# A nanobody against the cysteine loop and C-terminal tail of IscA

A cysteine in a loop is the landmark of this site on IscA, an Fe-S cluster assembly iron-binding protein from Halanaerobium. A second cysteine lies nearby, and the site extends to a phenylalanine in the C-terminal tail.

Target sequence, possibly a single domain: MGLFDKIKSIFNGNGGSQSNLIDIYIEDDKCGNQMKLIFRKNYDIPKVYEDNREAAYEVKKVVVCDSCYNKIDLHLEFDKQYNIINQEVDQGKIIAKAEFENNQFLE

Starting nanobody, numbered sequentially rather than by an antibody scheme: QVQLQESGGGLVQAGGSLRLSCKASGIIVSLTKMTWYRQAPGKERELVALIVRKDYTKTVDSVKGRFTISRDNVQNTVYLEMNNLKPEDTAVYYCNANVQSLNANYWGQGTQVTVSS

Modelled complex:
């Protein structure tokens, strides 16, 4: 899979892969632990029904850090194509996939 | 290839002190969740202390105030300073590295700590 295909899979722009899943990567502000969160579009990301909102979907979630048990408040808003259009994170931050997959190994 | 090598164990009288070392190769200790575990004869392996990024540390209540976890990023080594040792601390102590992006855990072979009364 090339770089463009990998990017499309992350943003669900590819119809041949994980079109039902959205991966979000976060870092805990308290201990620096990094975590991968997986959201299922049909089950974990409710539709916004108000017509006066730009967001088509939103999720509010409290994530408990698996290392220090800090509570991270996550609020994401998505457009109709499941692109993030607003994000608010308390006690943590969203990080790039590449930062989560940063090589921790020495040769 | 990740390798963890514990050292610094031994026999010590109650009230004494030891410093355990866990030298790592193949991983970057400062970017990795590092944990000390111990296992006494006939008991399950239990967590003792951990250190994460940002030098956040946590110790279990039974050793709080007596044991301190730290690391030396230049030497790529994690330490467990053990003070006021008790016979109940007798166990094999293990170093663990957890790499979240791979769901992988790496273990050393352990070092014996024996505390006599």
């Amino acid at each position: 899979m090339g770089l463009f295909d990998k990017i499309k899979s992350i943003f669900n722009g590819n119809g041949g892969s994980q079109s039902n899943l959205i991966d979000i990567y976060i870092e805990d502000d308290k201990c620096g632990n990094q975590m991968k969160l997986i959201f299922r579009k049909n089950y974990d990301i409710p539709k916004v029904y108000e017509d006066n909102r730009e967001a088509a979907y939103e999720v509010k979630k409290v994530v408990v850090c698996d290392s220090c048990y800090n509570k991270i408040d996550l609020h994401l808003e998505f457009d109709k194509q499941y692109n993030i259009i607003n994000q608010e994170v308390d006690q943590g931050k969203i990080i790039a996939k590449a930062e989560f997959e940063n090589n921790q190994f020495l040769e | 290839q990740v390798q963890l090598q514990e050292s610094g164990g031994g026999l010590v009288q109650a009230g004494g002190s030891l410093r355990l070392s866990c030298k790592a190769s193949g991983i970057i200790v400062s970017l990795t969740k590092m944990t000390w575990y111990r296992q006494a004869p006939g008991k399950e392996r239990e967590l003792v202390a951990l250190i994460v990024r940002k030098d956040y540390t946590k110790t279990v209540d039974s050793v709080k105030g007596r044991f301190t976890i730290s690391r030396d990023n230049v030497q790529n080594t994690v330490y467990l300073e053990m003070n006021n040792l008790k016979p109940e601390d007798t166990a094999v102590y293990y170093c663990n590295a957890n790499v979240q992006s791979l769901n992988a855990n790496y273990w050393g072979q352990g070092t014996q700590v024996t505390v006599s009364s």

All structures and binding effects here were computed, and however plausible, none was measured.

At the start, the binder's CDR2 lay against target Cys31 and Cys68, while CDR1 and CDR3 met the tail around target Gln104 and Phe105. Substitutions always refer to the binder.

## CDR2 and the two cysteines

The first step combined Val52Tyr and Lys58Ile in CDR2, and the modelled variant was seemingly a far weaker binder. Val52 had packed against target Cys31 and Asn33, while Lys58 only grazed target Tyr69. No reliable complex emerged. A tyrosine ring may have crowded the cysteine loop, but the two changes could not be separated.

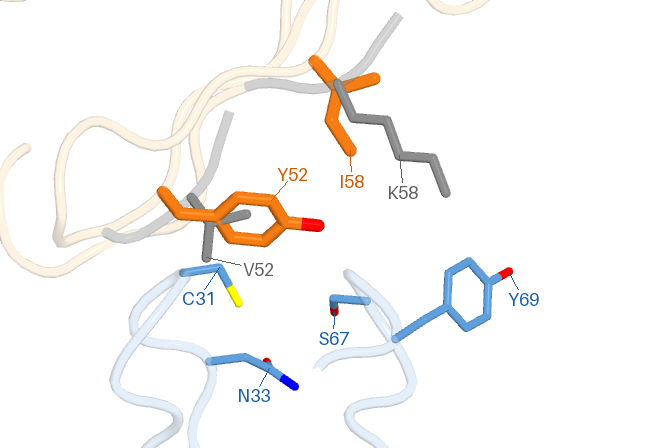
Val52Tyr and Lys58Ile near target Cys31, Asn33, Ser67 and Tyr69, with old side chains gray, new ones orange and target residues blue. The close-ups each come from a single predicted structure, whose polar contacts are dashed; the text counts only contacts that most of the models share.

Leu50Phe with Tyr56Phe, also in CDR2, left predicted affinity about as it was. Phe50 leaned on target Ser67, which leucine had hardly reached, and binder Arg53 gained a hydrogen bond to the backbone of target Gly32. Phe56 kept the tyrosine's packing on target Lys30, Cys31 and Cys68, suggesting that the hydroxyl was dispensable.

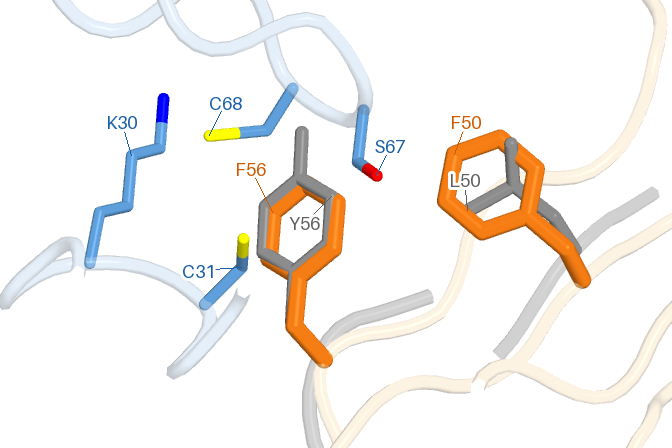
Tyr56Phe and Leu50Phe beside target Lys30, Cys31, Ser67 and Cys68.

A variant with Tyr56Trp and the CDR3 substitutions Asn98Pro and Asn105Asp was expected to keep roughly the starting affinity. The larger ring still covered both target cysteines, exchanging target Lys30 for Ser67. Neither CDR3 position made a steady contact before or after.

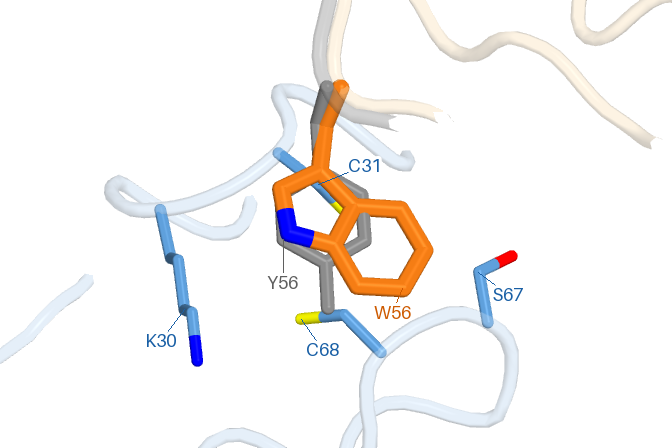
Tyr56Trp beside target Lys30, Cys31, Ser67 and Cys68.

## CDR1 and the middle of the interface

With Ile28Thr in CDR1 and Lys58Asn, the binder was predicted to grip about as tightly as before. Ile28 had packed on target Gln104 and Leu106 and shared a backbone hydrogen bond with the former; the smaller threonine rested on target Phe105 instead. Position 58 stayed peripheral, just brushing target Ser67. The tail apparently tolerated more than one arrangement.

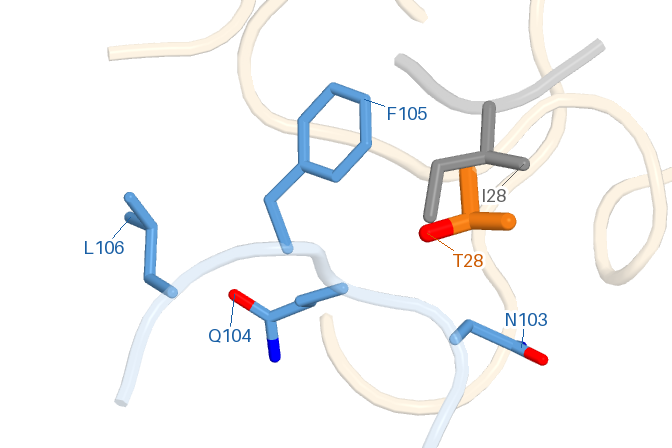
Ile28Thr with target Asn103, Gln104, Phe105 and Leu106.

The variant carrying Lys33Ile, Val52Ala and Lys58Asn looked a far weaker binder when modelled, and had no dependable placement. Isoleucine could not replace the hydrogen bond from CDR1's Lys33 to target Ser67, and alanine offered less surface to target Cys31 and Asn33. Since Asn58 had just been tolerated, those two losses were the likelier causes.

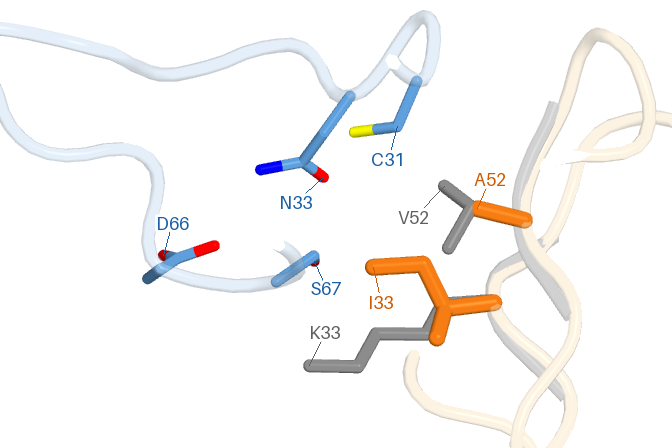
Lys33Ile and Val52Ala, laid onto the earlier design's pose, near target Cys31, Asn33, Asp66 and Ser67.

Val52Gln, Asn98Pro and the CDR3 substitution Leu102Arg together improved predicted affinity, and all three were carried forward. Glutamine kept valine's packing and reached further, its amide hydrogen bonding to target Asn33 and Ser67, a natural match for two polar side chains. Arg102 lay on target Phe105 as leucine had, and Pro98 made no steady contact. Elsewhere, binder Thr32 gained a hydrogen bond to target Gln104, and binder Arg53 a salt bridge to target Glu27. Gln52 was the most persuasive explanation, though it was not tested alone.

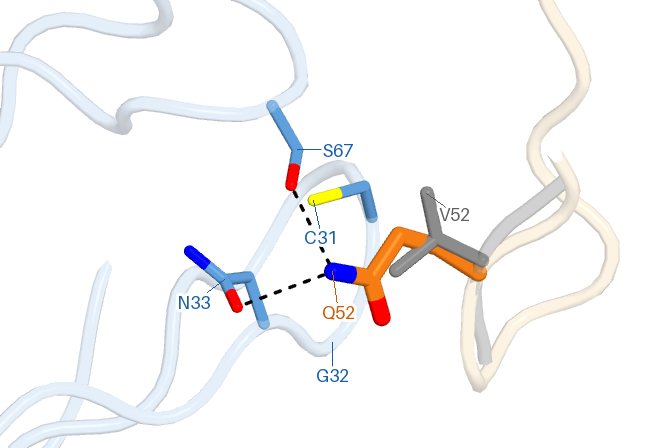
Val52Gln among target Cys31, Gly32, Asn33 and Ser67.

Adding Ser30Arg in CDR1 and Tyr56Trp was predicted to gain further affinity, and this became the best design so far. Tryptophan extended the packing from the two target cysteines to Ser67, while position 30 had no steady partner as either residue. Trp56 had come without net benefit in an earlier combination, so the gain may have depended on its new neighbours or on Arg30.

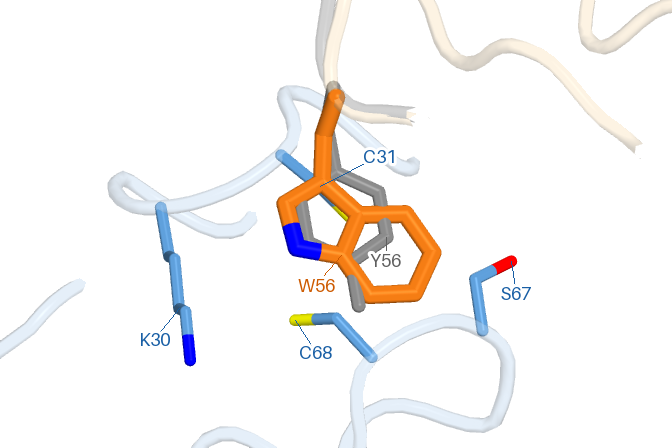
Tyr56Trp with target Lys30, Cys31, Ser67 and Cys68.

## Around the Cys31 loop

Once Gln52Ala and Trp56Tyr were made, the binder was expected to hold more loosely than the best design so far. Alanine touched only target Cys31, giving up both hydrogen bonds, and tyrosine shifted back from target Ser67 to Lys30. Neither position now reached the serine, which plausibly contributed to the loss.

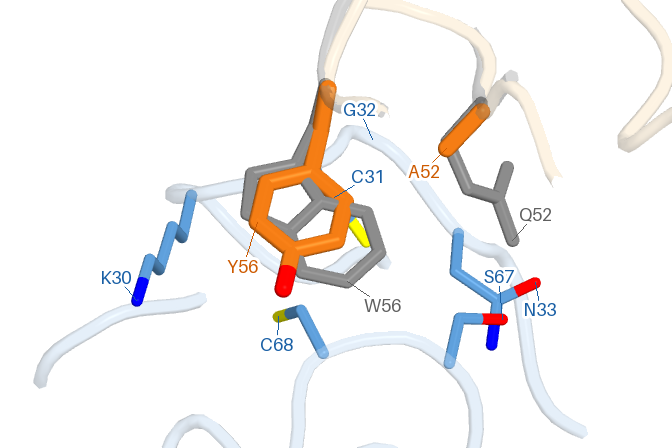
Trp56Tyr and Gln52Ala with target Lys30, Cys31, Gly32, Asn33, Ser67 and Cys68.

The variant with Leu31Ser in CDR1 and Lys54Thr in CDR2 appeared far weaker in the model, which found no convincing complex. Leu31 had packed on target Asn103 and Gln104. Lys54 had lain along target Cys31 and Gly32, hydrogen bonding to the backbones of target Asp29 and Cys31. Shortening both side chains probably weakened the two halves of the interface at once.

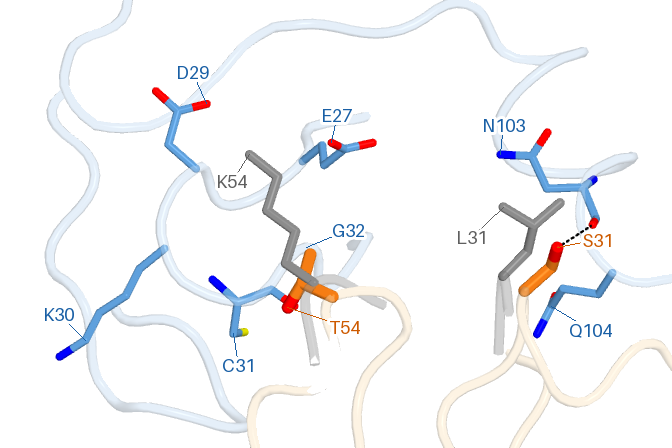
Lys54Thr and Leu31Ser with target Asp29, Cys31, Gly32, Asn103 and Gln104.

Ile27Val in CDR1, together with Gln52Arg and Arg53His, sharply weakened predicted affinity and left the binding mode uncertain. Ile27 had packed on target Gln104 and Phe105. Arginine may have been too long for glutamine's place between target Asn33 and Ser67, and histidine, shorter and mostly neutral, was a poor substitute in the salt bridge to target Glu27.

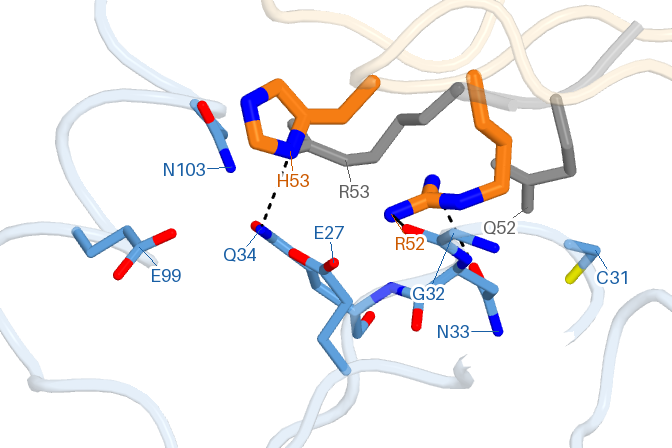
Gln52Arg and Arg53His near target Glu27, Cys31, Gly32, Asn33 and Gln34.

## The tail and the adjoining loop

The combination of Ile27Asp, Lys54His and Arg102Asn was predicted to lose much of the affinity, and could not be placed reliably. It put a carboxylate where isoleucine had met target Phe105 and removed the lysine that reached the backbone of target Asp29. It also removed Arg102, which by now both packed on that phenylalanine and paired with target Glu107. Any of these could have mattered.

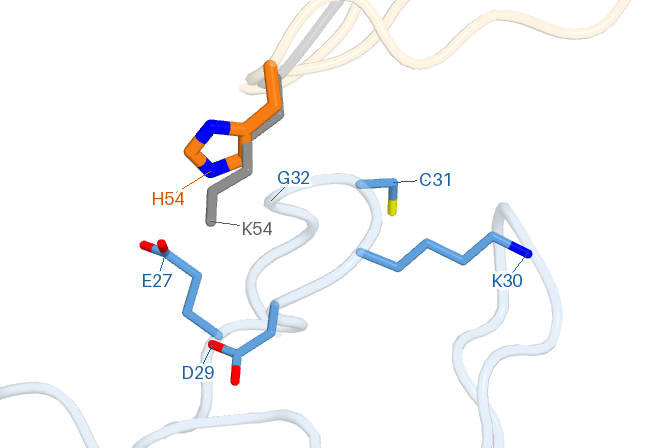
Lys54His, laid onto the earlier design's pose, near target Glu27, Asp29, Lys30, Cys31 and Gly32.

With Gly26Leu in CDR1 and Arg102Lys, the predicted grip was far looser, and no trustworthy complex was obtained. Gly26 had shared a backbone hydrogen bond with target Leu106, possibly in a conformation that leucine disfavors. Lysine kept the charge for target Glu107 but lacked arginine's flat guanidinium group, which packs well on aromatic rings.

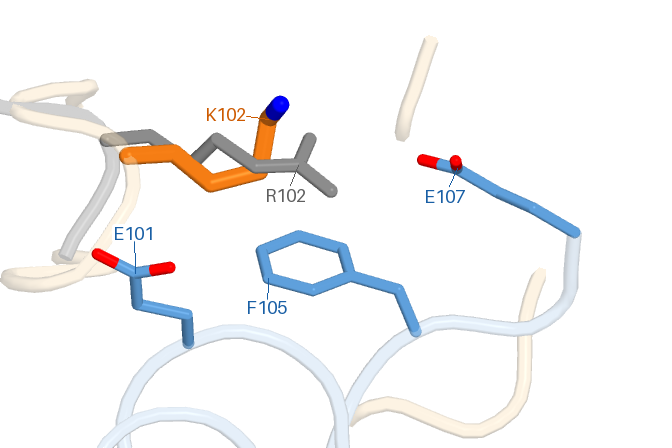
Arg102Lys, laid onto the earlier design's pose, near target Glu101, Phe105 and Glu107.

The variant combining Ile27Val, Lys33Arg and CDR3's Tyr106Phe was modelled as a weaker binder. One methyl group shorter, Val27 only skimmed target Gln104 and Phe105. Arg33 made merely glancing contacts around target Ser67, and position 106 lost its faint touch on target Phe105. Binder Ser101 gained a hydrogen bond to the backbone of target Glu101, but binder Gly26 lost its bond to the tail. Thinner packing at position 27 was a reasonable suspect.

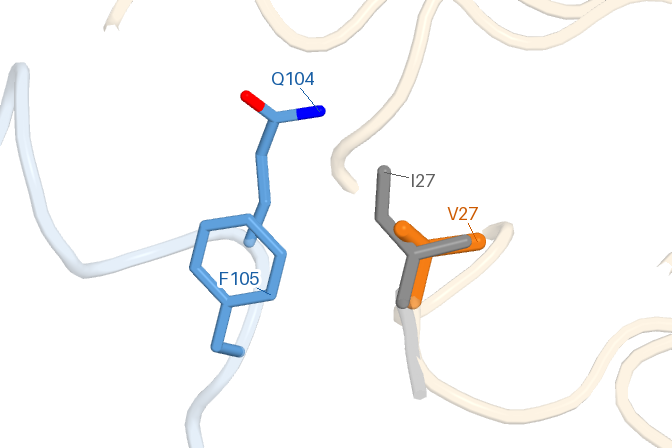
Ile27Val beside target Gln104 and Phe105.

Leu31Val, Gln52Ile and Arg53Ser greatly reduced predicted affinity, leaving no well-defined complex. Isoleucine could not hydrogen bond to target Asn33 or Ser67, serine could not form the salt bridge to target Glu27, and valine had less reach toward target Gln104. The polar network around the cysteine loop again seemed important.

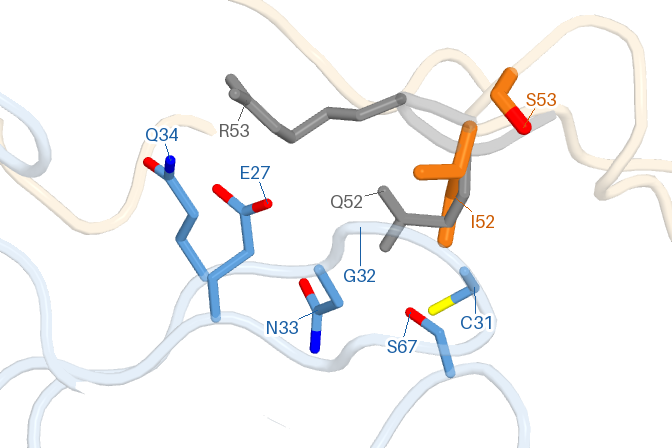
Gln52Ile and Arg53Ser, laid onto the earlier design's pose, near target Glu27, Cys31, Asn33, Gln34 and Ser67.

## CDR3 and the tail

The variant with Asn105Asp and Tyr106Ile was expected to gain affinity, and both substitutions were kept. Neither new residue touched the target steadily, and the tyrosine had only grazed target Phe105, so the effect was presumably indirect. Binder Ile28 gained packing on target Phe105 and Glu107, and binder Arg30 formed a salt bridge with that glutamate. In exchange, the binder's Val2, Gly26 and Leu31 each lost a contact with the tail.

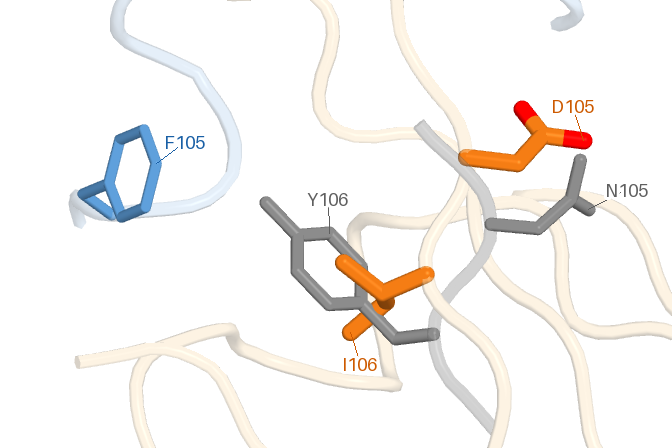
Tyr106Ile and Asn105Asp with target Phe105.

Once Gln100Trp and Ser101Ile were made in CDR3, the predicted grip was looser than that of the best design so far. Tryptophan preserved the packing on target Phe100 and Gln104 and a backbone hydrogen bond to the latter, but lost glutamine's bonds to target Gln34 and the Phe100 backbone. Ile101 still met target Glu101 and added target Phe105. The extra hydrophobic contact apparently did not repay the lost hydrogen bonds.

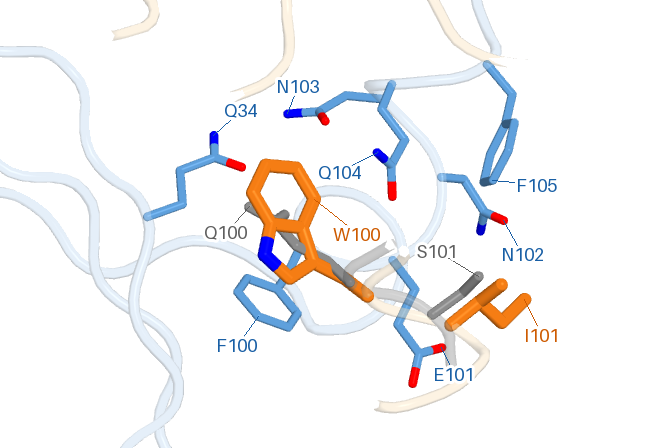
Gln100Trp and Ser101Ile with target Gln34, Phe100, Glu101, Gln104 and Phe105.

## The assembled interface

The best design overall carried Ser30Arg, Val52Gln, Tyr56Trp, Asn98Pro, Leu102Arg, Asn105Asp and Tyr106Ile. It was predicted to bind far better than the starting nanobody, with moderate confidence in the modelled interface.

Final sequence: QVQLQESGGGLVQAGGSLRLSCKASGIIVRLTKMTWYRQAPGKERELVALIQRKDWTKTVDSVKGRFTISRDNVQNTVYLEMNNLKPEDTAVYYCNAPVQSRNADIWGQGTQVTVSS

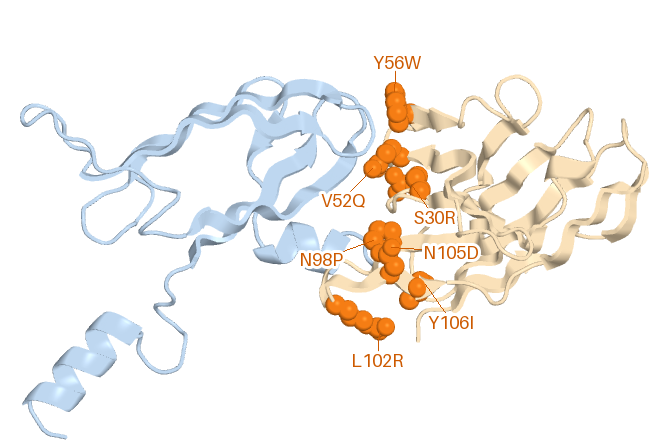
The whole final complex, with the target pale blue, the binder pale orange and side chains that differ from the start as orange spheres.

At the cysteine loop, the predictions favored glutamine at binder position 52 to bridge target Asn33 and Ser67, arginine at 53 for target Glu27, and lysine at 54 to reach the loop's backbone. Position 56 suited an aromatic ring over both cysteines, with tryptophan in the best combination.

At the tail, they favored isoleucine at binder position 27 against target Phe105, and glutamine at 100 to hydrogen bond with target Gln34 and the Phe100 backbone. Binder Thr32 bonded to target Gln104, and binder Arg30 paired with target Glu107. Binder Ile28 packed broadly here, although threonine was tolerated.

These preferences came from combined substitutions and remain inferences. On that footing, the predictions argued against shrinking binder positions 27 or 31, shortening the basic side chains at 53 and 54, or trading the glutamines at 52 and 100 for hydrophobic bulk.